# Designing a minibinder for a DUF2271 protein

Our target was the DUF2271 domain-containing protein of Pseudoalteromonas xiamenensis.

Target sequence: MKVIKAFTFLGLVASAAANATAVEYELNVELPVISEGQYHRPYVAIWIEDDSKQVLKNLALWKQKDKWLPDLKRYYRRVLRANETVLDGFTGATKYSGQHQILWNGLSDNNEVLAQGRYSLCVEAAREKGGREIQCLPFQYGKDAKSVQGSHELAAISFVVKS

Starting binder sequence: PTLEDAERLFLRLYEENKDRIPDPGLAFEDLEDIAEDYENDLRRGKPVEEALRRMRRDIKAYFGV

Structure prediction before any mutation:
């Protein structure tokens, strides 16, 4: 005799509360000293994406020649190939090794406060005639990300709520 | 053209280019990411044939072909 138990559960009505106040963040990215071979300063892309890999914010693109942008393979697929126009407001020259700070006002590229939820802060570095590395730091909007230590093209990365 | 055909395309291009790929682990993470983009295209209502064409284009572009 088989007993079939019918059950219905009321789904939680999750009202998405509107975020009234943006949360500011401080990003610190360390670019390591690399002494092997002919040194080129890395191209670096930094962005925020949601769980569906939709890019919500472009924080930085450090580059020189556009012909090397496809070497940022993840960012190129996410952003650059779909957007053939030059992006501005976050684009600049490549940086030397050392610590680099970026402040984020907590707003999307559309200047909207992000909904409460999970996101990732991603940093991709690629060197002309060199290596490539990606570090994505998951975070809950409004809370610190866990710091990571990169492996070769990136060193320490921290992404914390700015007090 | 199927998802398996796209995955076989990646494996073939990887084998042809592996001497120039310094981080094989990252390359396969990128394949997983390309496959996730395909799945997200489907979730957004893109027809399967269009999503597969884009996945194959992404794979070829990854290897510069």
């Amino acid at each position: 005799m088989k007993v079939i138990k019918a059950f219905t559960f009321l789904g939680l009505v999750a009202s998405a509360a509107a975020n009234a106040t943006a949360v500011e963040y401080e990003l610190n990215v360390e670019l390591p000293v690399i002494s092997e071979g002919q040194y080129h300063r890395p191209y670096v892309a930094i962005w925020i994406e949601d769980d569906s890999k939709q890019v919500l914010k472009n924080l930085a693109l450090w580059k020189q020649k556009d012909k090397w942008l496809p070497d940022l393979k993840r960012y190129y697929r996410r952003v650059l190939r779909a957007n053939e126009t030059v992006l501005d407001g976050f684009t600049g020259a490549t940086k030397y090794s050392g610590q680099h700070q970026i402040l984020w006002n907590g707003l999307s590229d559309n200047n909207e406060v992000l909904a409460q939820g999970r996101y990732s802060l991603c940093v991709e570095a690629a060197r002309e005639k060199g290596g490539r590395e990606i570090q994505c730091l998951p975070f809950q909007y409004g809370k610190d990300a866990k710091s990571v230590q990169g492996s070769h093209e990136l060193a320490a990365i921290s992404f914390v709520v700015k007090s | 053209p199927t998802l398996e055909d796209a995955e076989r395309l990646f494996l073939r291009l990887y084998e042809e280019n592996k001497d120039r790929i310094p981080d094989p682990g990252l390359a396969f993470e990128d394949l997983e990411d390309i496959a996730e983009d395909y799945e997200n295209d489907l979730r957004r209502g893109k027809p399967v044939e269009e999503a597969l064409r884009r996945m194959r284009r992404d794979i070829k572009a990854y290897f510069g072909v």

Every structure here was computed, and each change was judged by how a prediction model rated the interface, with nothing measured at the bench.

## R54Q/Y62F

We began with R54Q/Y62F, both in the binder's third helix, and this variant scored above the starting design. Arg54 had made no lasting contact, whereas Gln54 lay against the target's Arg81, which also picked up contacts with the binder's Asp37 and Asp41. Phe62, like the tyrosine before it, touched the target's Lys73 and hydrogen-bonded to it through the backbone. Removing a positive charge near Arg81 may have helped, though the changes were not separated. Both went into the working design.

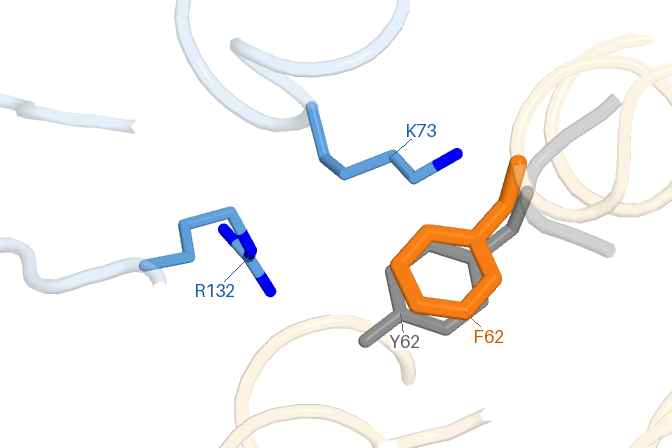
Y62F is shown with the target's Lys73 and Arg132, with the old side chain in gray, the new one in orange and target residues in blue. Each close-up shows one of several predicted models, with close polar atoms joined by dashes; only those that persist from model to model count as bonds in the text.

## L26M/D41E

Next came L26M/D41E, in the second helix, which scored far below the working design. Met26 kept leucine's contact with the target's Arg132 and reached Glu133 as well. Glu41, however, lost the salt bridge that aspartate had made to the target's Arg81. Keeping a charge, you see, did not guarantee keeping its partner, although either change could have caused the drop.

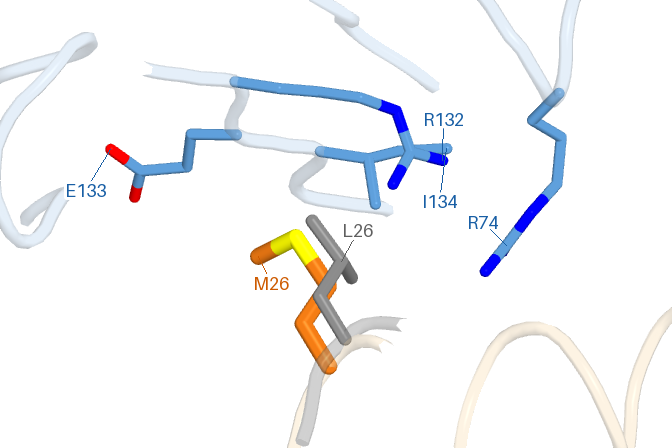
L26M is shown with the target's Arg74, Arg132, Glu133 and Ile134.

## I34M

The single change I34M, in the second helix, scored above the working design and was carried forward. Both residues rested against the target's Arg77, so the contacts alone did not explain the gain. Perhaps the flexible, unbranched methionine fitted better along the hydrocarbon part of that arginine.

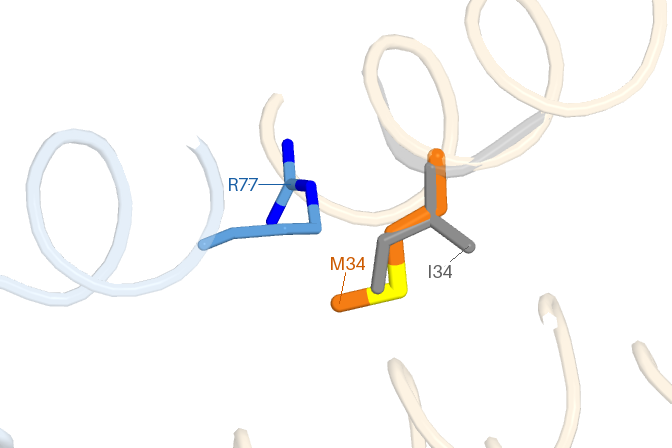
I34M is shown with the target's Arg77.

## G25E/N40V

With G25E/N40V, the variant scored far below the working design. Position 25, in the second helix, made no sustained contact as either residue. Further along that helix, Asn40 had touched the target's Ser52 and hydrogen-bonded to its backbone, and valine did neither. The binder also shifted, bringing its Leu26 against the target's Ile134.

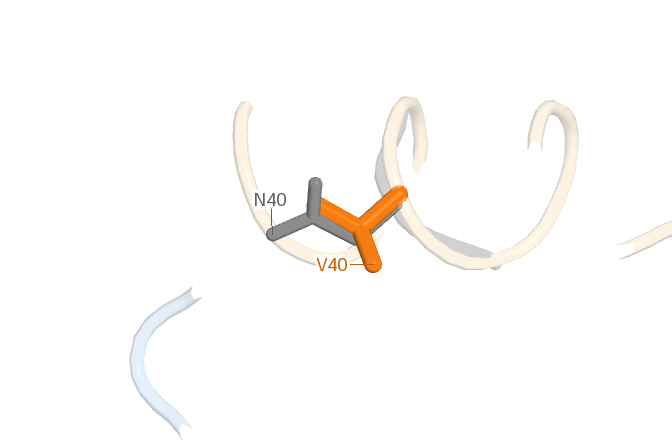
N40V is shown with the old binder laid onto the new pose, and no target residue near enough to draw.

## D30K/A61M

D30K/A61M scored far below the working design, and the model could no longer place the binder reliably. In the second helix, Asp30 had formed salt bridges with the target's Arg74 and Arg132, while Ala61, in the third, had only grazed its Leu80. A lysine between those arginines would be expected to repel them, but we cannot rule out a contribution from the methionine.

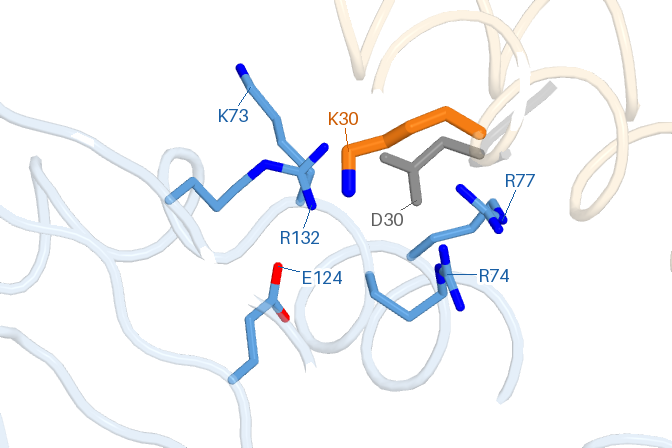
D30K is shown with the variant laid onto the earlier pose, alongside the target's Lys73, Arg74, Arg77, Glu124 and Arg132.

## N40V

Now take N40V by itself, which scored far below the working design. Once again the binder lost its hold on the target's Ser52, so this change was damaging even without G25E. Valine has no side-chain group that can hydrogen-bond, and the likely lesson is that the backbone of this target loop needed a polar partner.

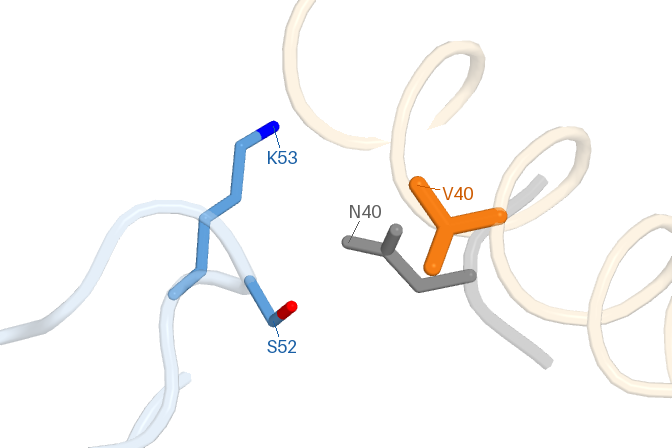
N40V is shown with the target's Ser52 and Lys53.

## M34D/F62Y

The pair M34D/F62Y produced a variant that scored far below the working design. Asp34 stayed against the target's Arg77 and even added a salt bridge, while Tyr62 preserved the contacts with its Lys73. Elsewhere, though, the binder's Asp33 lost its salt bridge to the target's Lys53, and Asp37 lost its bridge to Arg81. Another acid among these aspartates may have disturbed their pairings.

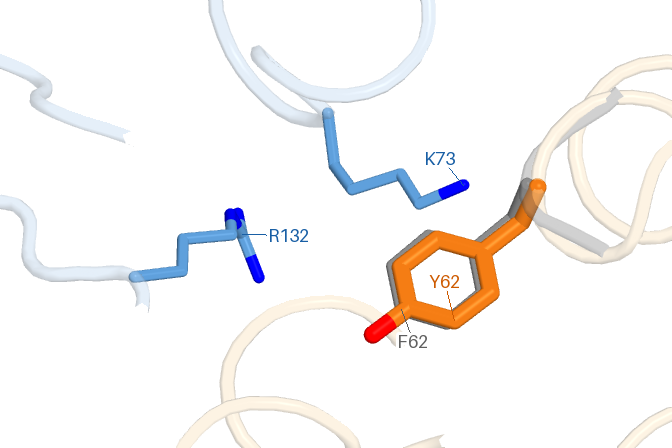
F62Y is shown with the target's Lys73 and Arg132.

## F28L/F62Y

F28L/F62Y scored about level with the working design, which we kept. Position 28, in the second helix, did not engage the target before or after, and Tyr62 met the target's Lys73 just as phenylalanine had. Either ring therefore seemed acceptable, which makes Asp34 the likelier source of the previous variant's drop.

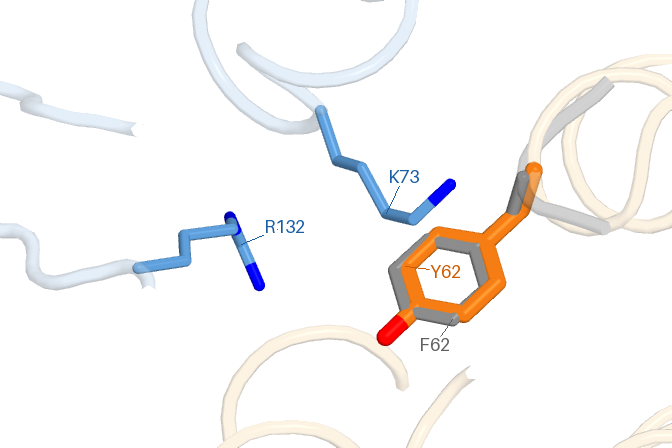
F62Y is shown with the target's Lys73 and Arg132.

## L26G/D37Y

When L26G/D37Y was applied to the second helix, the result scored far below the working design. Gly26 gave up leucine's contact with the target's Arg132. Tyr37 replaced aspartate's salt bridges with broad contact across the target's Lys53, Arg77, Arg78 and Arg81, including hydrogen bonds to Arg78 and the Arg77 backbone. Meanwhile, the binder's Asp41 lost its bridge to Arg81. The ring may have been too bulky, or glycine may have loosened the helix and its grip.

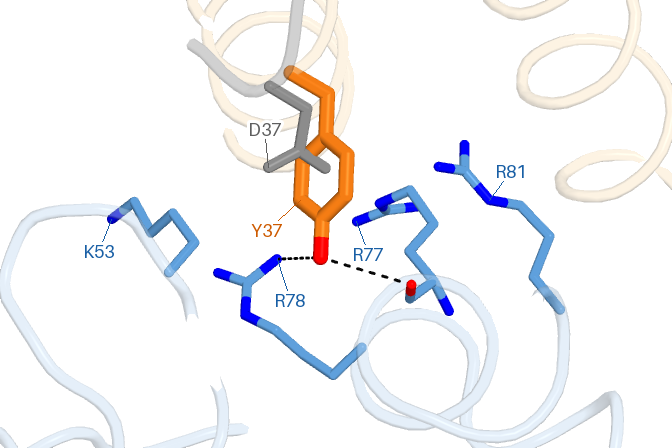
D37Y is shown with the target's Lys53, Arg77, Arg78 and Arg81.

## V48E

V48E, in the third helix, scored much the same as the working design and was not retained. Neither residue made a persistent contact, although the binder's Leu26 now touched the target's Ile134. Extra negative charge apparently offered little without a partner in reach.

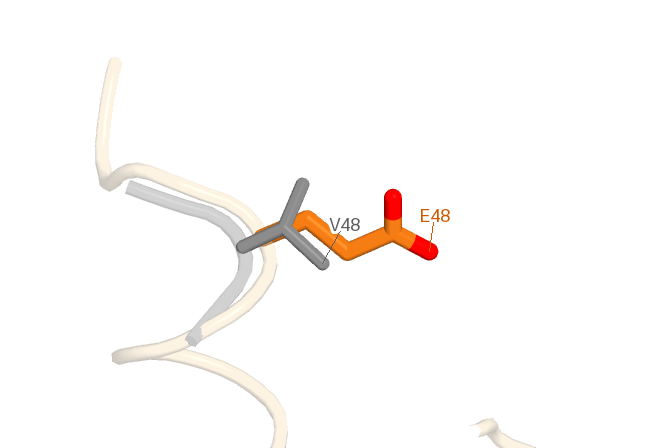
V48E is shown with no target residue near enough to draw.

## M34Q/A61W

We then came to M34Q/A61W, which scored below the working design. Gln34 still lay against the target's Arg77, and Trp61 turned alanine's glancing contact with its Leu80 into a fuller one. The contacts gave no clear reason for the decline. Glutamine's polar tip might have suited Arg77 less well than methionine, or the tryptophan might have crowded the site.

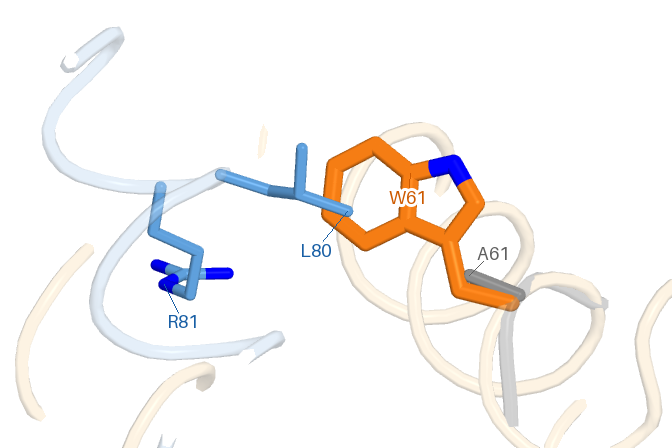
A61W is shown with the target's Leu80 and Arg81.

## D58W

On its own, D58W in the third helix scored far below the working design. Asp58 had touched the target's Arg77 and formed a salt bridge with its Arg81. Tryptophan leaned on both arginines, but the bridge was gone and the binder moved. We can infer that this spot suited a small acid better than a large ring, though charge and size changed together.

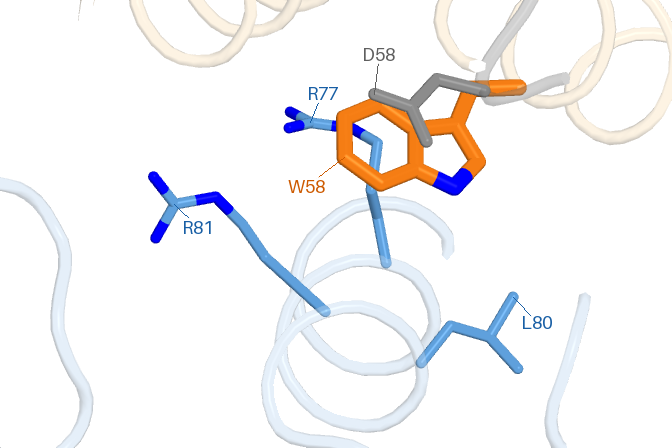
D58W is shown with the target's Arg77, Leu80 and Arg81.

## E29Q/D37L

E29Q/D37L, both in the second helix, scored above the working design and took its place. Position 29 only brushed the target's Arg74 in either form. Leu37 surrendered aspartate's salt bridges to the target's Arg77, Arg78 and Arg81, and instead nestled among Lys53, Arg77 and Arg81. The binder's Asp30 also gained a bridge to Arg77. Remember that lysine and arginine have long hydrocarbon stems, which could have given leucine a nonpolar surface to rest on.

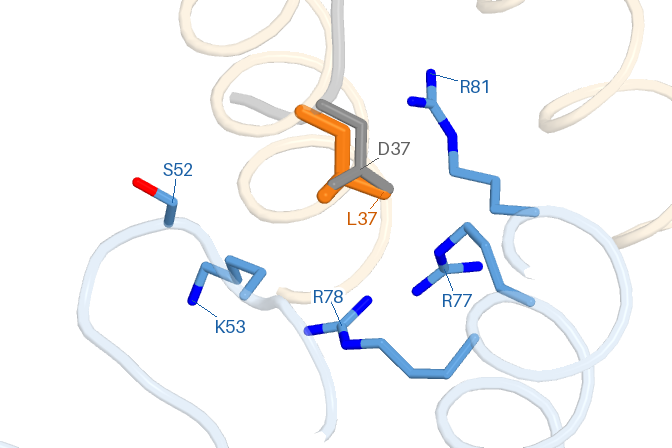
D37L is shown with the target's Ser52, Lys53, Arg77, Arg78 and Arg81.

## L26P/L37S

The combination L26P/L37S scored far below the working design. Pro26 lost contact with the target's Arg132, and little Ser37 merely skimmed its Lys53 and Arg78. The binder shifted, and its Asp41 let go of the target's Arg81. Both leucine contacts had been given up at once, and proline can distort a helix, so we could not apportion the loss.

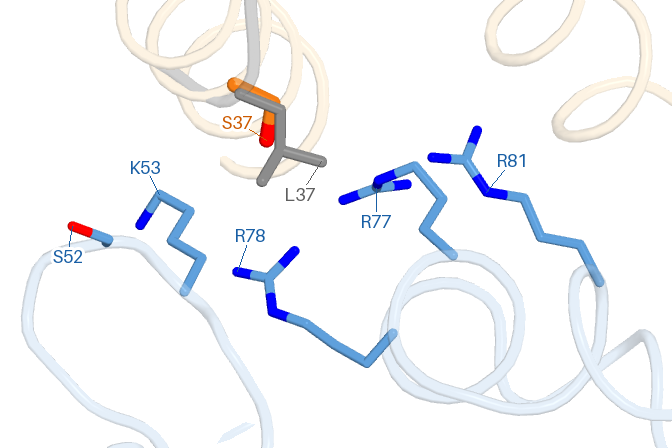
L37S is shown with the target's Ser52, Lys53, Arg77, Arg78 and Arg81.

## D33E/M34L

D33E/M34L, at neighboring positions in the second helix, scored far below the working design. Glu33 kept the salt bridges to the target's Arg74, Arg77 and Arg78 but lost Lys53, as did the binder's Glu36. Leu34 still touched the target's Arg77. The longer acid may have fitted this cluster poorly, or branched leucine may have been a poor substitute for methionine.

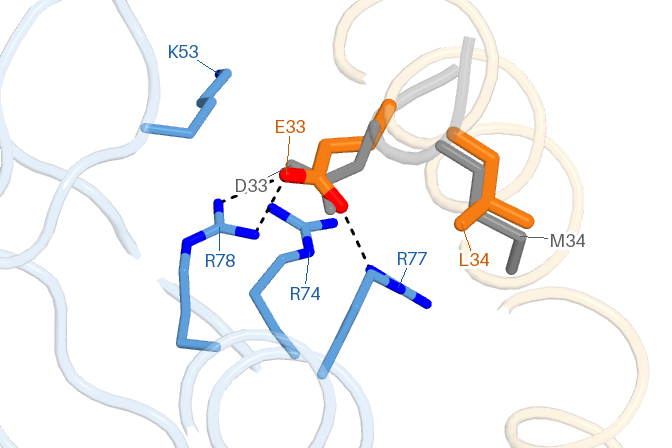
D33E and M34L are shown with the target's Lys53, Arg74, Arg77 and Arg78.

## L37D

Restoring aspartate with L37D, while keeping Gln29, gave a variant that scored below the working design. Salt bridges to the target's Arg77 and Arg78 returned, but leucine's nonpolar contacts disappeared, and the binder's Glu36 no longer rested on the target's Lys53. This isolated position 37, and suggested that filling the space there mattered more than adding another charge pair.

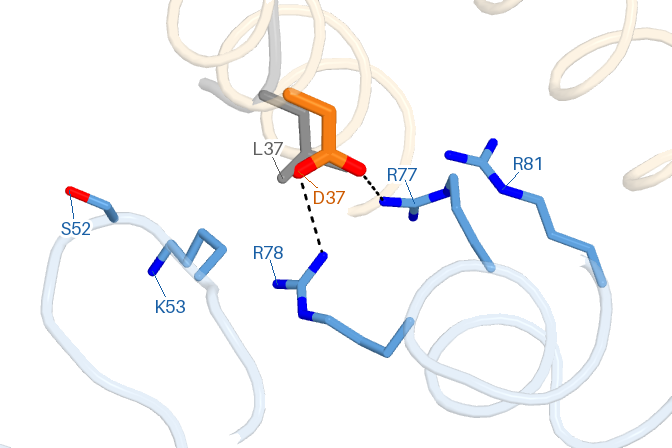
L37D is shown with the target's Ser52, Lys53, Arg77, Arg78 and Arg81.

## What this target wants from a binder

The best design overall carried E29Q/I34M/D37L/R54Q/Y62F. It scored far above the start, and its interface was predicted with confidence.

Final binder sequence: PTLEDAERLFLRLYEENKDRIPDPGLAFQDLEDMAELYENDLRRGKPVEEALRQMRRDIKAFFGV

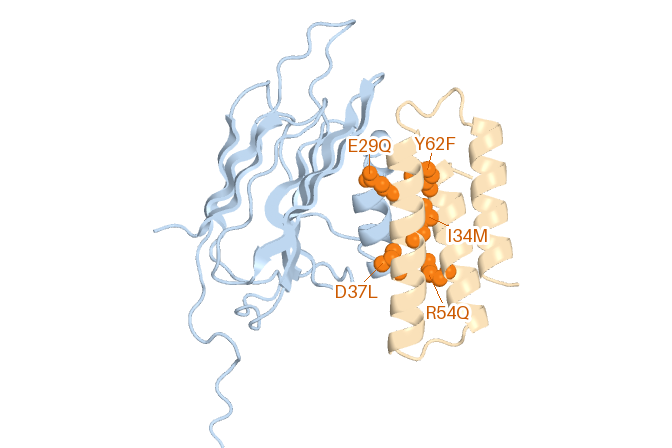
The final complex is shown with the target in pale blue, the binder in pale orange and the side chains that differ from the start as orange spheres.

So what should we take away? The target presented a strongly positive surface, and the predictions favored meeting it with short, well-placed acids. The binder's Asp30 paired with the target's Arg74, Arg77 and Arg132, and Asp33 with Lys53, Arg74, Arg77 and Arg78. Glu36 met the target's Lys53, while Asp41 and Asp58 held its Arg81. Of these acids, only Asp58 was tested alone.

Between the acids, the predictions favored nonpolar side chains of moderate size: methionine at binder position 34 against the target's Arg77, and leucine at 37 among Lys53, Arg77 and Arg81. They also favored keeping Asn40 to hydrogen-bond with the target's Ser52 backbone. Less directly, they supported Leu26 against the target's Arg132, neutral Gln54 beside its Arg81, and either phenylalanine or tyrosine at 62 against its Lys73.

The predictions argued most clearly against valine at binder position 40, tryptophan at 58 and aspartate at 37. Paired changes also cautioned against lysine at 30, aspartate at 34, longer acids at 33 and 41, and glycine or proline at 26. Even on so basic a surface, the modelled binder did best when its acids were interspersed with side chains that could lie along the arginine and lysine stems.